# An antibody Fv against endoribonuclease YbeY

The target was bacterial endoribonuclease YbeY: MPLLINDSNIKIKSINKTLLKKTLIKTMEYLNIENRHIDITFINDSQMKMLNRKYAKKNISTDVLSFSVEGYDKELLGNIFISLNYAKKNTFNNSNSLVKEVKILCIHGILHLLGYDHSNKKSEKVMFDLQEKLYEKFR

The starting Fv, numbered sequentially along each chain, was: VH: QVQLVQSGAEVKKPGESVKVSCKASGYNFTDSYIHWVRQAPGQGLEWMGWIDTENGNTQYNEKFKGRVTITADKSTSTAYMELSSLRSEDTAVYYCARFSYSRTYWGQGTTVTVSS VL: DIQMTQSPSSLSASVGDRVTITCKASQNVFFNLAWYQQKPGKAPKLLISSGSHLASGVPSRFSGSGSGTDFTLTISSLQPEDFATYFCQQYFPGDHTFGQGTKVEIK

A model of the two together, with the target as the first chain:
Amino acid sequence: MPLLINDSNIKIKSINKTLLKKTLIKTMEYLNIENRHIDITFINDSQMKMLNRKYAKKNISTDVLSFSVEGYDKELLGNIFISLNYAKKNTFNNSNSLVKEVKILCIHGILHLLGYDHSNKKSEKVMFDLQEKLYEKFR
Amino acid sequence: QVQLVQSGAEVKKPGESVKVSCKASGYNFTDSYIHWVRQAPGQGLEWMGWIDTENGNTQYNEKFKGRVTITADKSTSTAYMELSSLRSEDTAVYYCARFSYSRTYWGQGTTVTVSS
Amino acid sequence: DIQMTQSPSSLSASVGDRVTITCKASQNVFFNLAWYQQKPGKAPKLLISSGSHLASGVPSRFSGSGSGTDFTLTISSLQPEDFATYFCQQYFPGDHTFGQGTKVEIK
Repeated sequence: MPLLINDSNIKIKSINKTLLKKTLIKTMEYLNIENRHIDITFINDSQMKMLNRKYAKKNISTDVLSFSVEGYDKELLGNIFISLNYAKKNTFNNSNSLVKEVKILCIHGILHLLGYDHSNKKSEKVMFDLQEKLYEKFR
Repeated sequence: QVQLVQSGAEVKKPGESVKVSCKASGYNFTDSYIHWVRQAPGQGLEWMGWIDTENGNTQYNEKFKGRVTITADKSTSTAYMELSSLRSEDTAVYYCARFSYSRTYWGQGTTVTVSS
Repeated sequence: DIQMTQSPSSLSASVGDRVTITCKASQNVFFNLAWYQQKPGKAPKLLISSGSHLASGVPSRFSGSGSGTDFTLTISSLQPEDFATYFCQQYFPGDHTFGQGTKVEIK
């Protein structure tokens, strides 16, 4: 099973995990990484802050953190951590549903694992255009 | 069928070096990390390090940093582990391994005996 | 460096018993934890990855649970072929350390 969605730490009862997984598997198929493994974990803000301090080498995101797991398994693309509280806060700012916001954050994390970034305007446009395309295609 | 085949047993004296080979077959060699894990008699497993067979990047257990060198030769699909300045406590079975979330592949092990 | 401590270091059990082995990490490894079985003179065999993912060909009587720092391997009904030594391994980025092992012996 190439995708693990783990909410044992923070429950996501308002989101259908089976449907989320289907969307993300189709996204992975489109990106030609369907044979890779990704772990997605929902965490609280305190855990996100700790991860950003200890393990992130790049500037901090408060809603999603992704990093490659080097050295264990080439099939393991990496880990994605999502702050559910931050995703909820984003729904107030952008009028997205929580489901849409979580899907976008997952896709965003997947693209980071593939080496996309948004450190300048050119890379930002490439990444966010692809992110929007993937969300709309597989929503 | 994925297979890792290691070089034969070695008997060494303290202060010498040993180089163990691990030949991979049955998959694209550059699609893996190769790990080295040792096990002293009656003891647990001790991770020594890995190599990314595609780019040659390595990570070593701090305990062995400075004494261990892990290399790979893409043309022969072979990884190597060299341990220098051997001590009697380095007597162990040395394994190469490829890890995966669904299964692992291990070499048959190479016994290295360090005796004065 | 992340240290892994298993409990117990050994146990005696009978065929059919429920066996529980724990593994504690010195730091949060989230779900980056594997369980291995090793029989004398053999290389280890993967049982569980990602804390709870059953490896290929492993009988369903094996299960893994936990996250973060506290992990459990459970054998629901011990079989004769399950008498072995069990190791946990964390693979969070950095070193990939093993626990010291738990020997499961015939009572």

Every structure and binding outcome described here was predicted by computation, and none was measured.

## CDR-L1 and the other binding loops

The thing to know about the first mutation, F to T at VL position 30, is that it left predicted binding about the same. The phenylalanine had rested against target L51, in a helix, and F81, in a strand. The smaller threonine reached both, suggesting that this contact did not need an aromatic ring. The starting design remained the parent, the sequence from which the next variant was made.

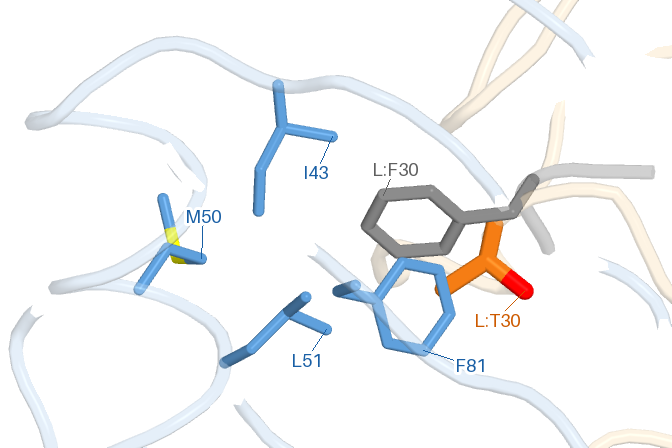
F to T at VL position 30, with the old side chain in gray, the new one in orange, and target I43, M50, L51 and F81 in blue. Dashes in these pictures mark polar contacts in a single prediction; the text follows the consensus of the predictions, so the two can differ.

When S to R at VH position 32 was introduced with N to D at VL position 32, S to T at VL position 50 and F to G at VL position 92, the predicted verdict was severe impairment. The complex could not be modelled reliably. VL F92 had lain against target Y55 and F67, whereas the other three residues only grazed the target. Losing that ring was a plausible cause, though it was never tested alone. The variant was discarded.

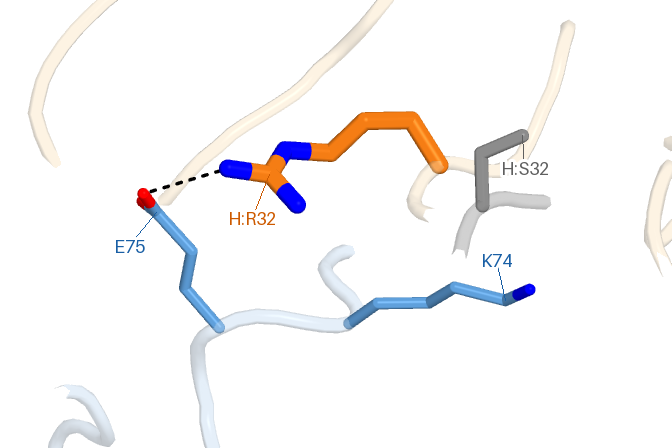
S to R at VH position 32, with target K74 and E75.

## CDR-H3

For predicted binding, Y to D at VH position 101 was detrimental. The tyrosine had packed against target M1 and H37 and hydrogen-bonded to the M1 backbone, while its own backbone bonded to target D73. Aspartate kept the H37 contact and added a hydrogen bond there, but lost the rest. It also brought a negative charge close to target D39 and D73, so repulsion probably compounded the lost packing. The parent was kept.

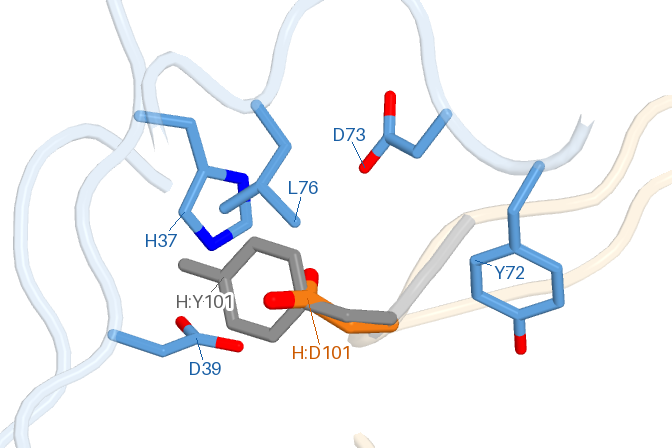
Y to D at VH position 101, with the old binder laid onto the new pose beside target H37, D39, Y72, D73 and L76.

The next variant combined S to G at VH position 100, Y to I at VH position 101, F to S at VL position 31 and D to R at VL position 95. The bottom line was improved predicted binding. VH G100 made a backbone hydrogen bond to target Y72, which the serine had only brushed. VH I101 gave up target M1 but packed against H37, Y72, D73 and L76, keeping the backbone bond to D73 without adding charge.

VL S31 lost most of the phenylalanine's contact with target N6 and T41, and VL position 95 had no consistent contact before or after. The VH pair therefore seemed the likelier source of the gain, although no variant isolated it. All four mutations passed into the new parent.

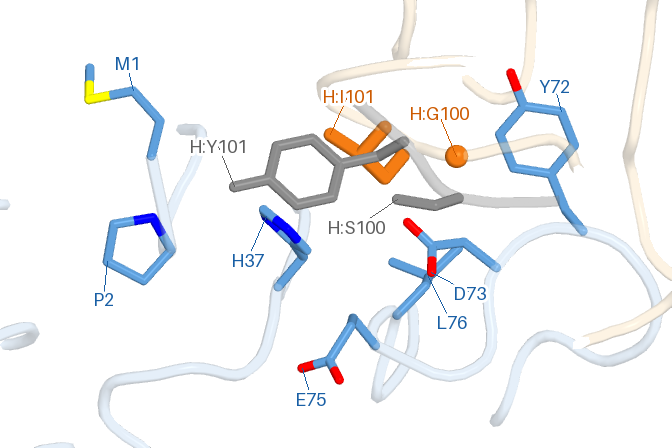
Y to I at VH position 101 and S to G at VH position 100, with target M1, H37, Y72, D73 and L76.

G to I at VH position 100 was annotated as affinity-reducing in the prediction. Isoleucine leaned on target D73, but the backbone hydrogen bond to target Y72 disappeared, as did the packing of VH Y33 against D73. New contacts elsewhere did not compensate. A bulky, beta-branched residue may have prevented the backbone geometry that glycine allowed, and glycine was retained.

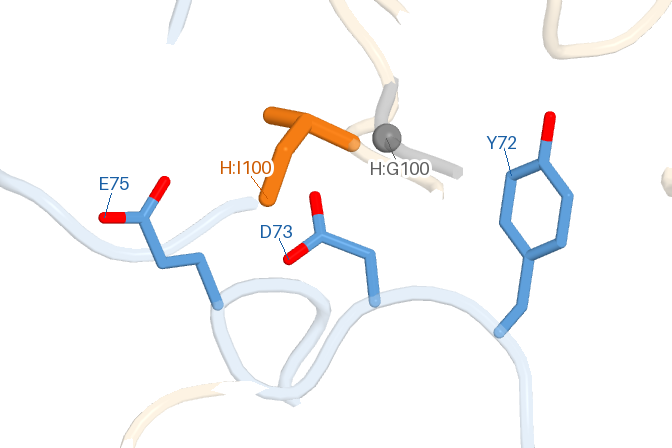
G to I at VH position 100, with target Y72, D73 and E75.

## The pocket for target Y72 and its surroundings

A variant with Y to I at VL position 91 was built from the parent, and it was predicted to be the weaker binder. Isoleucine still touched target Y72, and VL F30 and H96 gained some packing. However, the hydrogen bonds from VH G100 to target Y72 and from VL N32 to target N79 were lost. The ring at VL position 91 may have helped to hold its neighbours in register with the target, and it stayed.

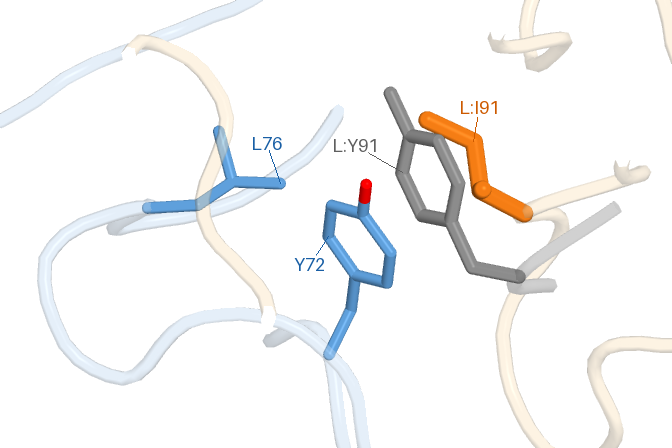
Y to I at VL position 91, with target Y72 and L76.

The thing to know about F to D at VH position 99, combined with Y to P at VL position 91, P to D at VL position 93 and G to Y at VL position 94, is that it greatly weakened the predicted interaction. No dependable binding arrangement emerged. VH F99 and VL Y91 had both flanked target Y72, so the set probably dismantled that pocket, and relocating a proline may also have reshaped CDR-L3. None of the mutations was kept.

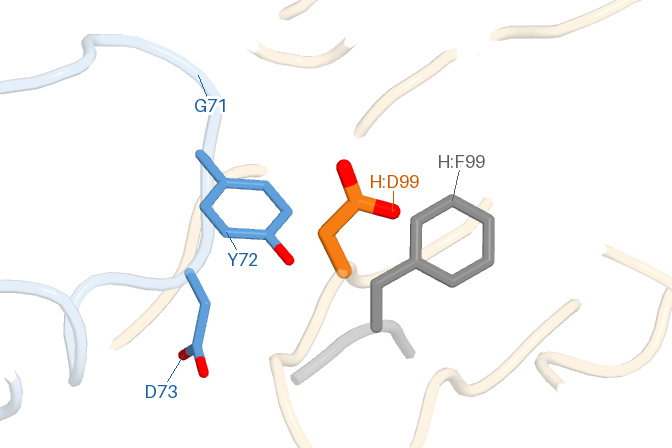
F to D at VH position 99, with target G71, Y72 and D73.

With S to D at VH position 32, S to I at VH position 102, S to I at VL position 52 and P to Y at VL position 93, the predicted verdict was essentially no change. VH D32 hydrogen-bonded to the backbone of target K74 but sat near the like-charged target D73. VL I52 settled against target L4, VL Y93 traded target V69 for Y55, and VH I102 made little contact. Meanwhile VH I101 lost its hold on target D73. Gains and losses appeared to cancel, and the parent stood.

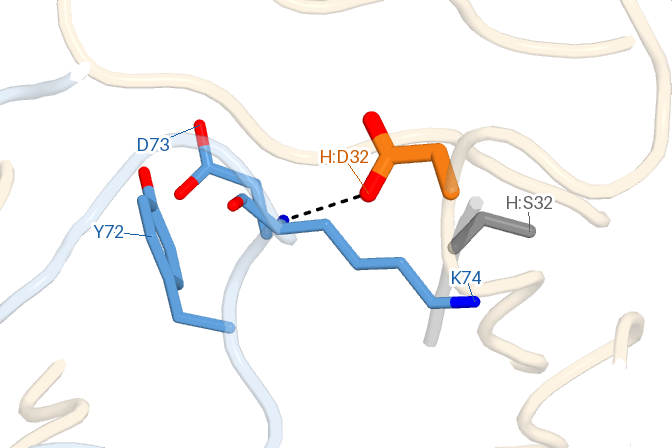
S to D at VH position 32, with target Y72, D73 and K74.

For modelled binding, the combination of F to V at VH position 99, F to Y at VL position 30, S to A at VL position 31 and S to A at VL position 50 was detrimental. VL Y30 left target I43 and reached Y55 and F67, while VL A31 remained peripheral. VL A50 lacked the hydroxyl that had bonded to target D39, VH V99 offered target Y72 a smaller side chain, and VH I101 slipped off target H37. Any of these losses could have mattered, and the variant was dropped.

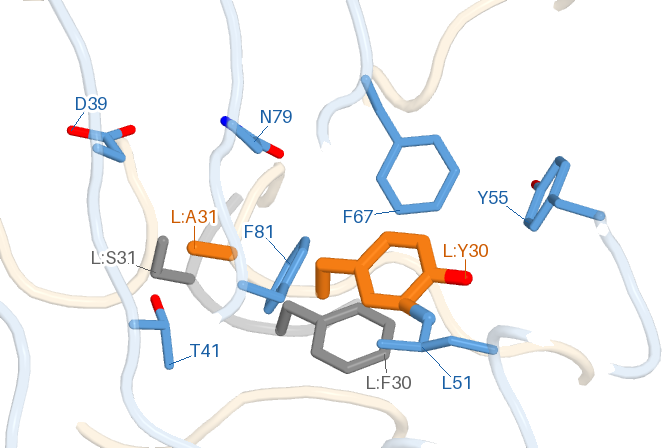
F to Y at VL position 30 and S to A at VL position 31, with target D39, T41, L51, Y55, F67, N79 and F81.

Another variant carried Y to W at VH position 33, F to W at VL position 30, S to K at VL position 31 and Y to K at VL position 91. The bottom line was much poorer predicted binding, and the Fv could not be placed with confidence. VH Y33 had stretched along target residues E70 to K74 and bonded to the G71 backbone. Tryptophan may have fitted badly there, and lysine at VL position 91 would have put a charge in an aromatic pocket. The parent was unchanged.

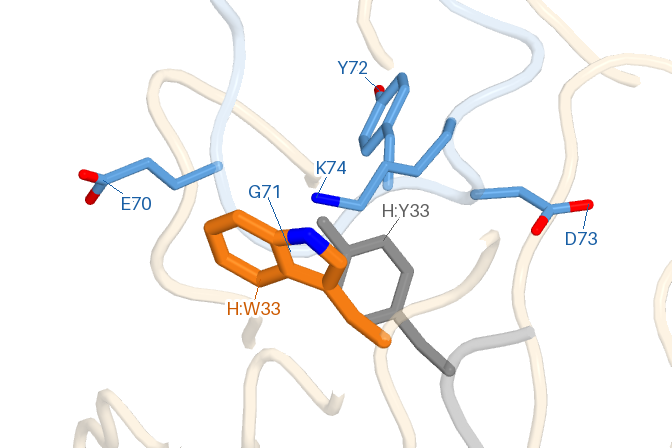
Y to W at VH position 33, with target E70 through K74.

S to E at VH position 32, Y to L at VH position 33, I to N at VH position 101 and Y to H at VL position 91 were together predicted to be strongly affinity-reducing. The modelled complex was too uncertain to show new contacts. VH Y33, VH I101 and VL Y91 had all pressed against target Y72, so making them smaller or more polar at once probably undermined that site. This set was also left behind.

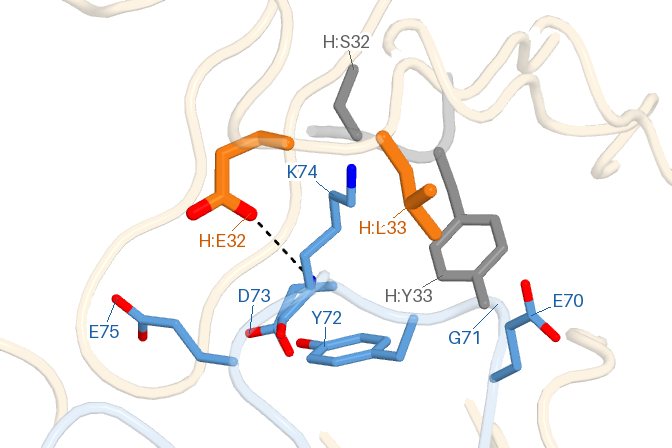
Y to L at VH position 33 and S to E at VH position 32, with target E70 through E75.

## CDR-L2, CDR-L3 and the nearby VH loops

The variant with H to R at VL position 53 was built from the same parent and was the stronger predicted binder. Histidine had simply rested on target M1. Arginine formed a salt bridge with target D39, hydrogen-bonded to the backbones of M1 and I38, and lay against L4. Its long chain and positively charged, hydrogen-donating tip appeared well matched to a patch offering a leucine, an acid and backbone carbonyls. This variant became the parent.

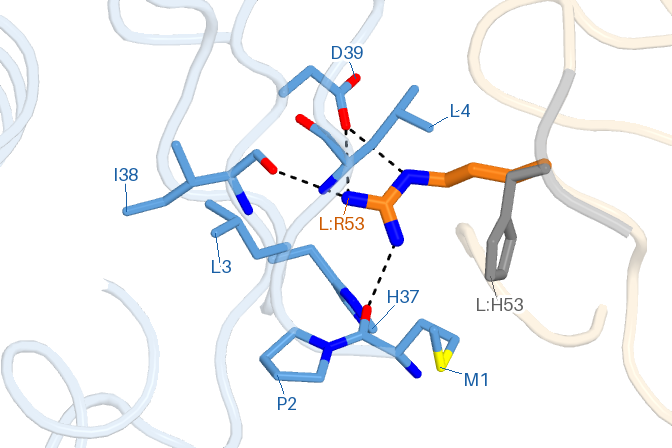
H to R at VL position 53, with target M1, L4, H37, I38 and D39.

The thing to know about H to F at VL position 96 is that it weakened the predicted interaction. Histidine had both packed against target Y72 and hydrogen-bonded to the G71 backbone, whereas phenylalanine could only pack. The bonds from VH G100 to target Y72 and from VL N32 to target N79 also vanished. A polar ring seemed to suit this position, and histidine was kept.

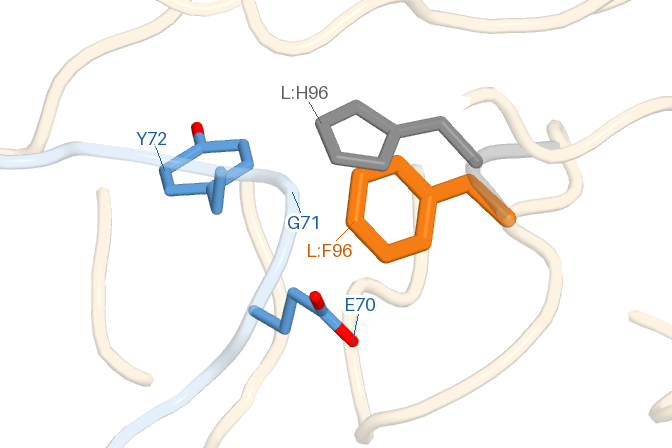
H to F at VL position 96, with target E70, G71 and Y72.

When N to K at VH position 57 was introduced, the verdict for predicted binding was no real change. Asparagine had made no lasting contact, while lysine reached target E70 and formed a salt bridge. The contacts did not explain the lack of benefit, although exposed salt bridges often barely repay the cost of shedding water. The mutation was not adopted.

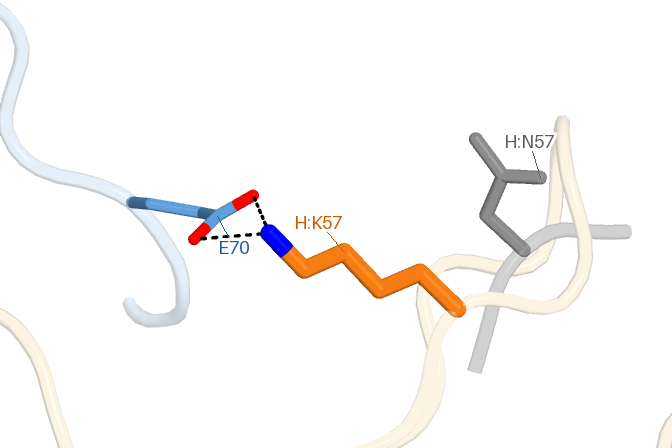
N to K at VH position 57, with target E70.

For predicted binding, P to T at VL position 93 was neutral. Proline had sat against target V69, and threonine made no consistent contact. That packing apparently contributed little, in keeping with the earlier neutral variant that included tyrosine here. The parent kept its proline.

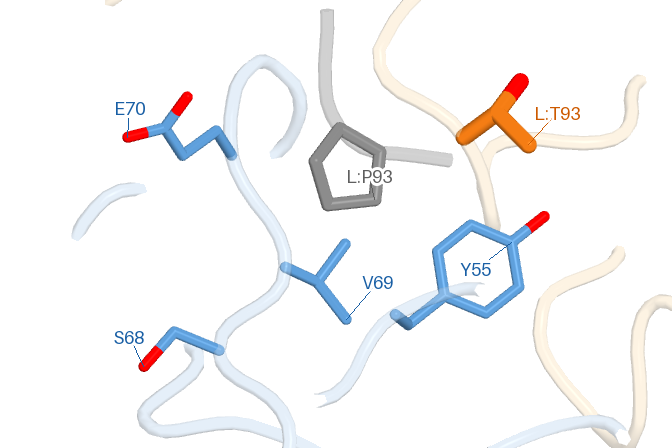
P to T at VL position 93, with target Y55, S68, V69 and E70.

A variant with Y to F at VH position 33, N to V at VL position 32, S to R at VL position 50 and Q to L at VL position 89 was built from the parent, and it was predicted to be much the weaker binder. VH F33 lost the hydrogen bond to target G71 and the packing against Y72, and VL V32 lost the bond to target N79. VL position 89 only skimmed target Y72 with either residue.

VL R50 engaged target M1, L4 and D39, but VL R53 lost its contacts with M1, L4 and I38. The second arginine thus appeared to compete with the first for the same patch. The variant was rejected.

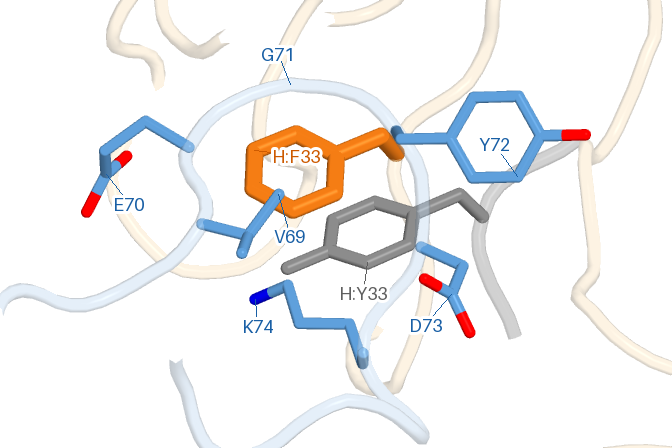
Y to F at VH position 33, with target V69 through K74.

## The interface as a whole

The best design carried S to G at VH position 100, Y to I at VH position 101, F to S at VL position 31, H to R at VL position 53 and D to R at VL position 95. It was predicted to bind far better than the starting Fv, with a confidently modelled interface.

Its sequence was: VH: QVQLVQSGAEVKKPGESVKVSCKASGYNFTDSYIHWVRQAPGQGLEWMGWIDTENGNTQYNEKFKGRVTITADKSTSTAYMELSSLRSEDTAVYYCARFGISRTYWGQGTTVTVSS VL: DIQMTQSPSSLSASVGDRVTITCKASQNVFSNLAWYQQKPGKAPKLLISSGSRLASGVPSRFSGSGSGTDFTLTISSLQPEDFATYFCQQYFPGRHTFGQGTKVEIK

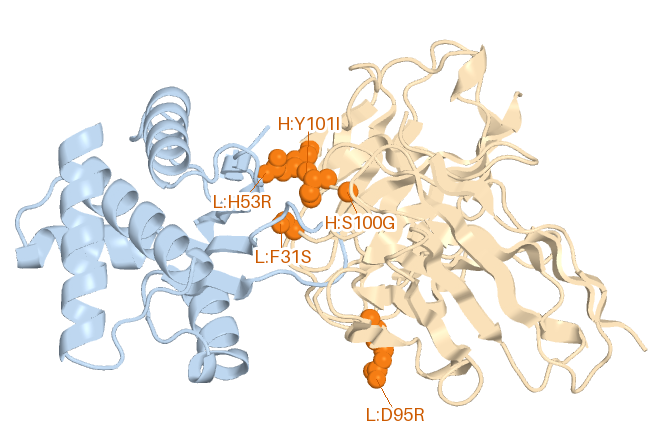
The whole final complex, with the target in pale blue, the binder in pale orange and the side chains that differ from the start as orange spheres.

The predictions favored a binder that enclosed the target loop from E70 to K74, especially Y72. Rings at VH positions 33 and 99 and VL positions 91 and 96 surrounded that tyrosine, and VL Y36 hydrogen-bonded to it. VH Y33, VH H35 and VL H96 supplied polar groups for the target G71 backbone, VH W50 covered target E70 and G71, and the acidic VH D52 and E54 paired with target K74. In CDR-H3, the favored combination was glycine at position 100 with a hydrophobic residue at position 101.

On the target's strands, the predictions favored a single arginine at VL position 53 beside target D39, supported by serines at VL positions 31 and 50 and by VL N32 bonding to target N79. VL positions 30 and 93 and VH position 57 tolerated the single mutations tried. The predictions argued against an acid at VH position 101, a bulky branched residue at VH position 100, and losing the ring at VL position 91 or the polar ring at VL position 96. Less certainly, because they came in combinations, they also disfavored crowding a second arginine against target D39 and replacing VH Y33, VH F99 or VL F92.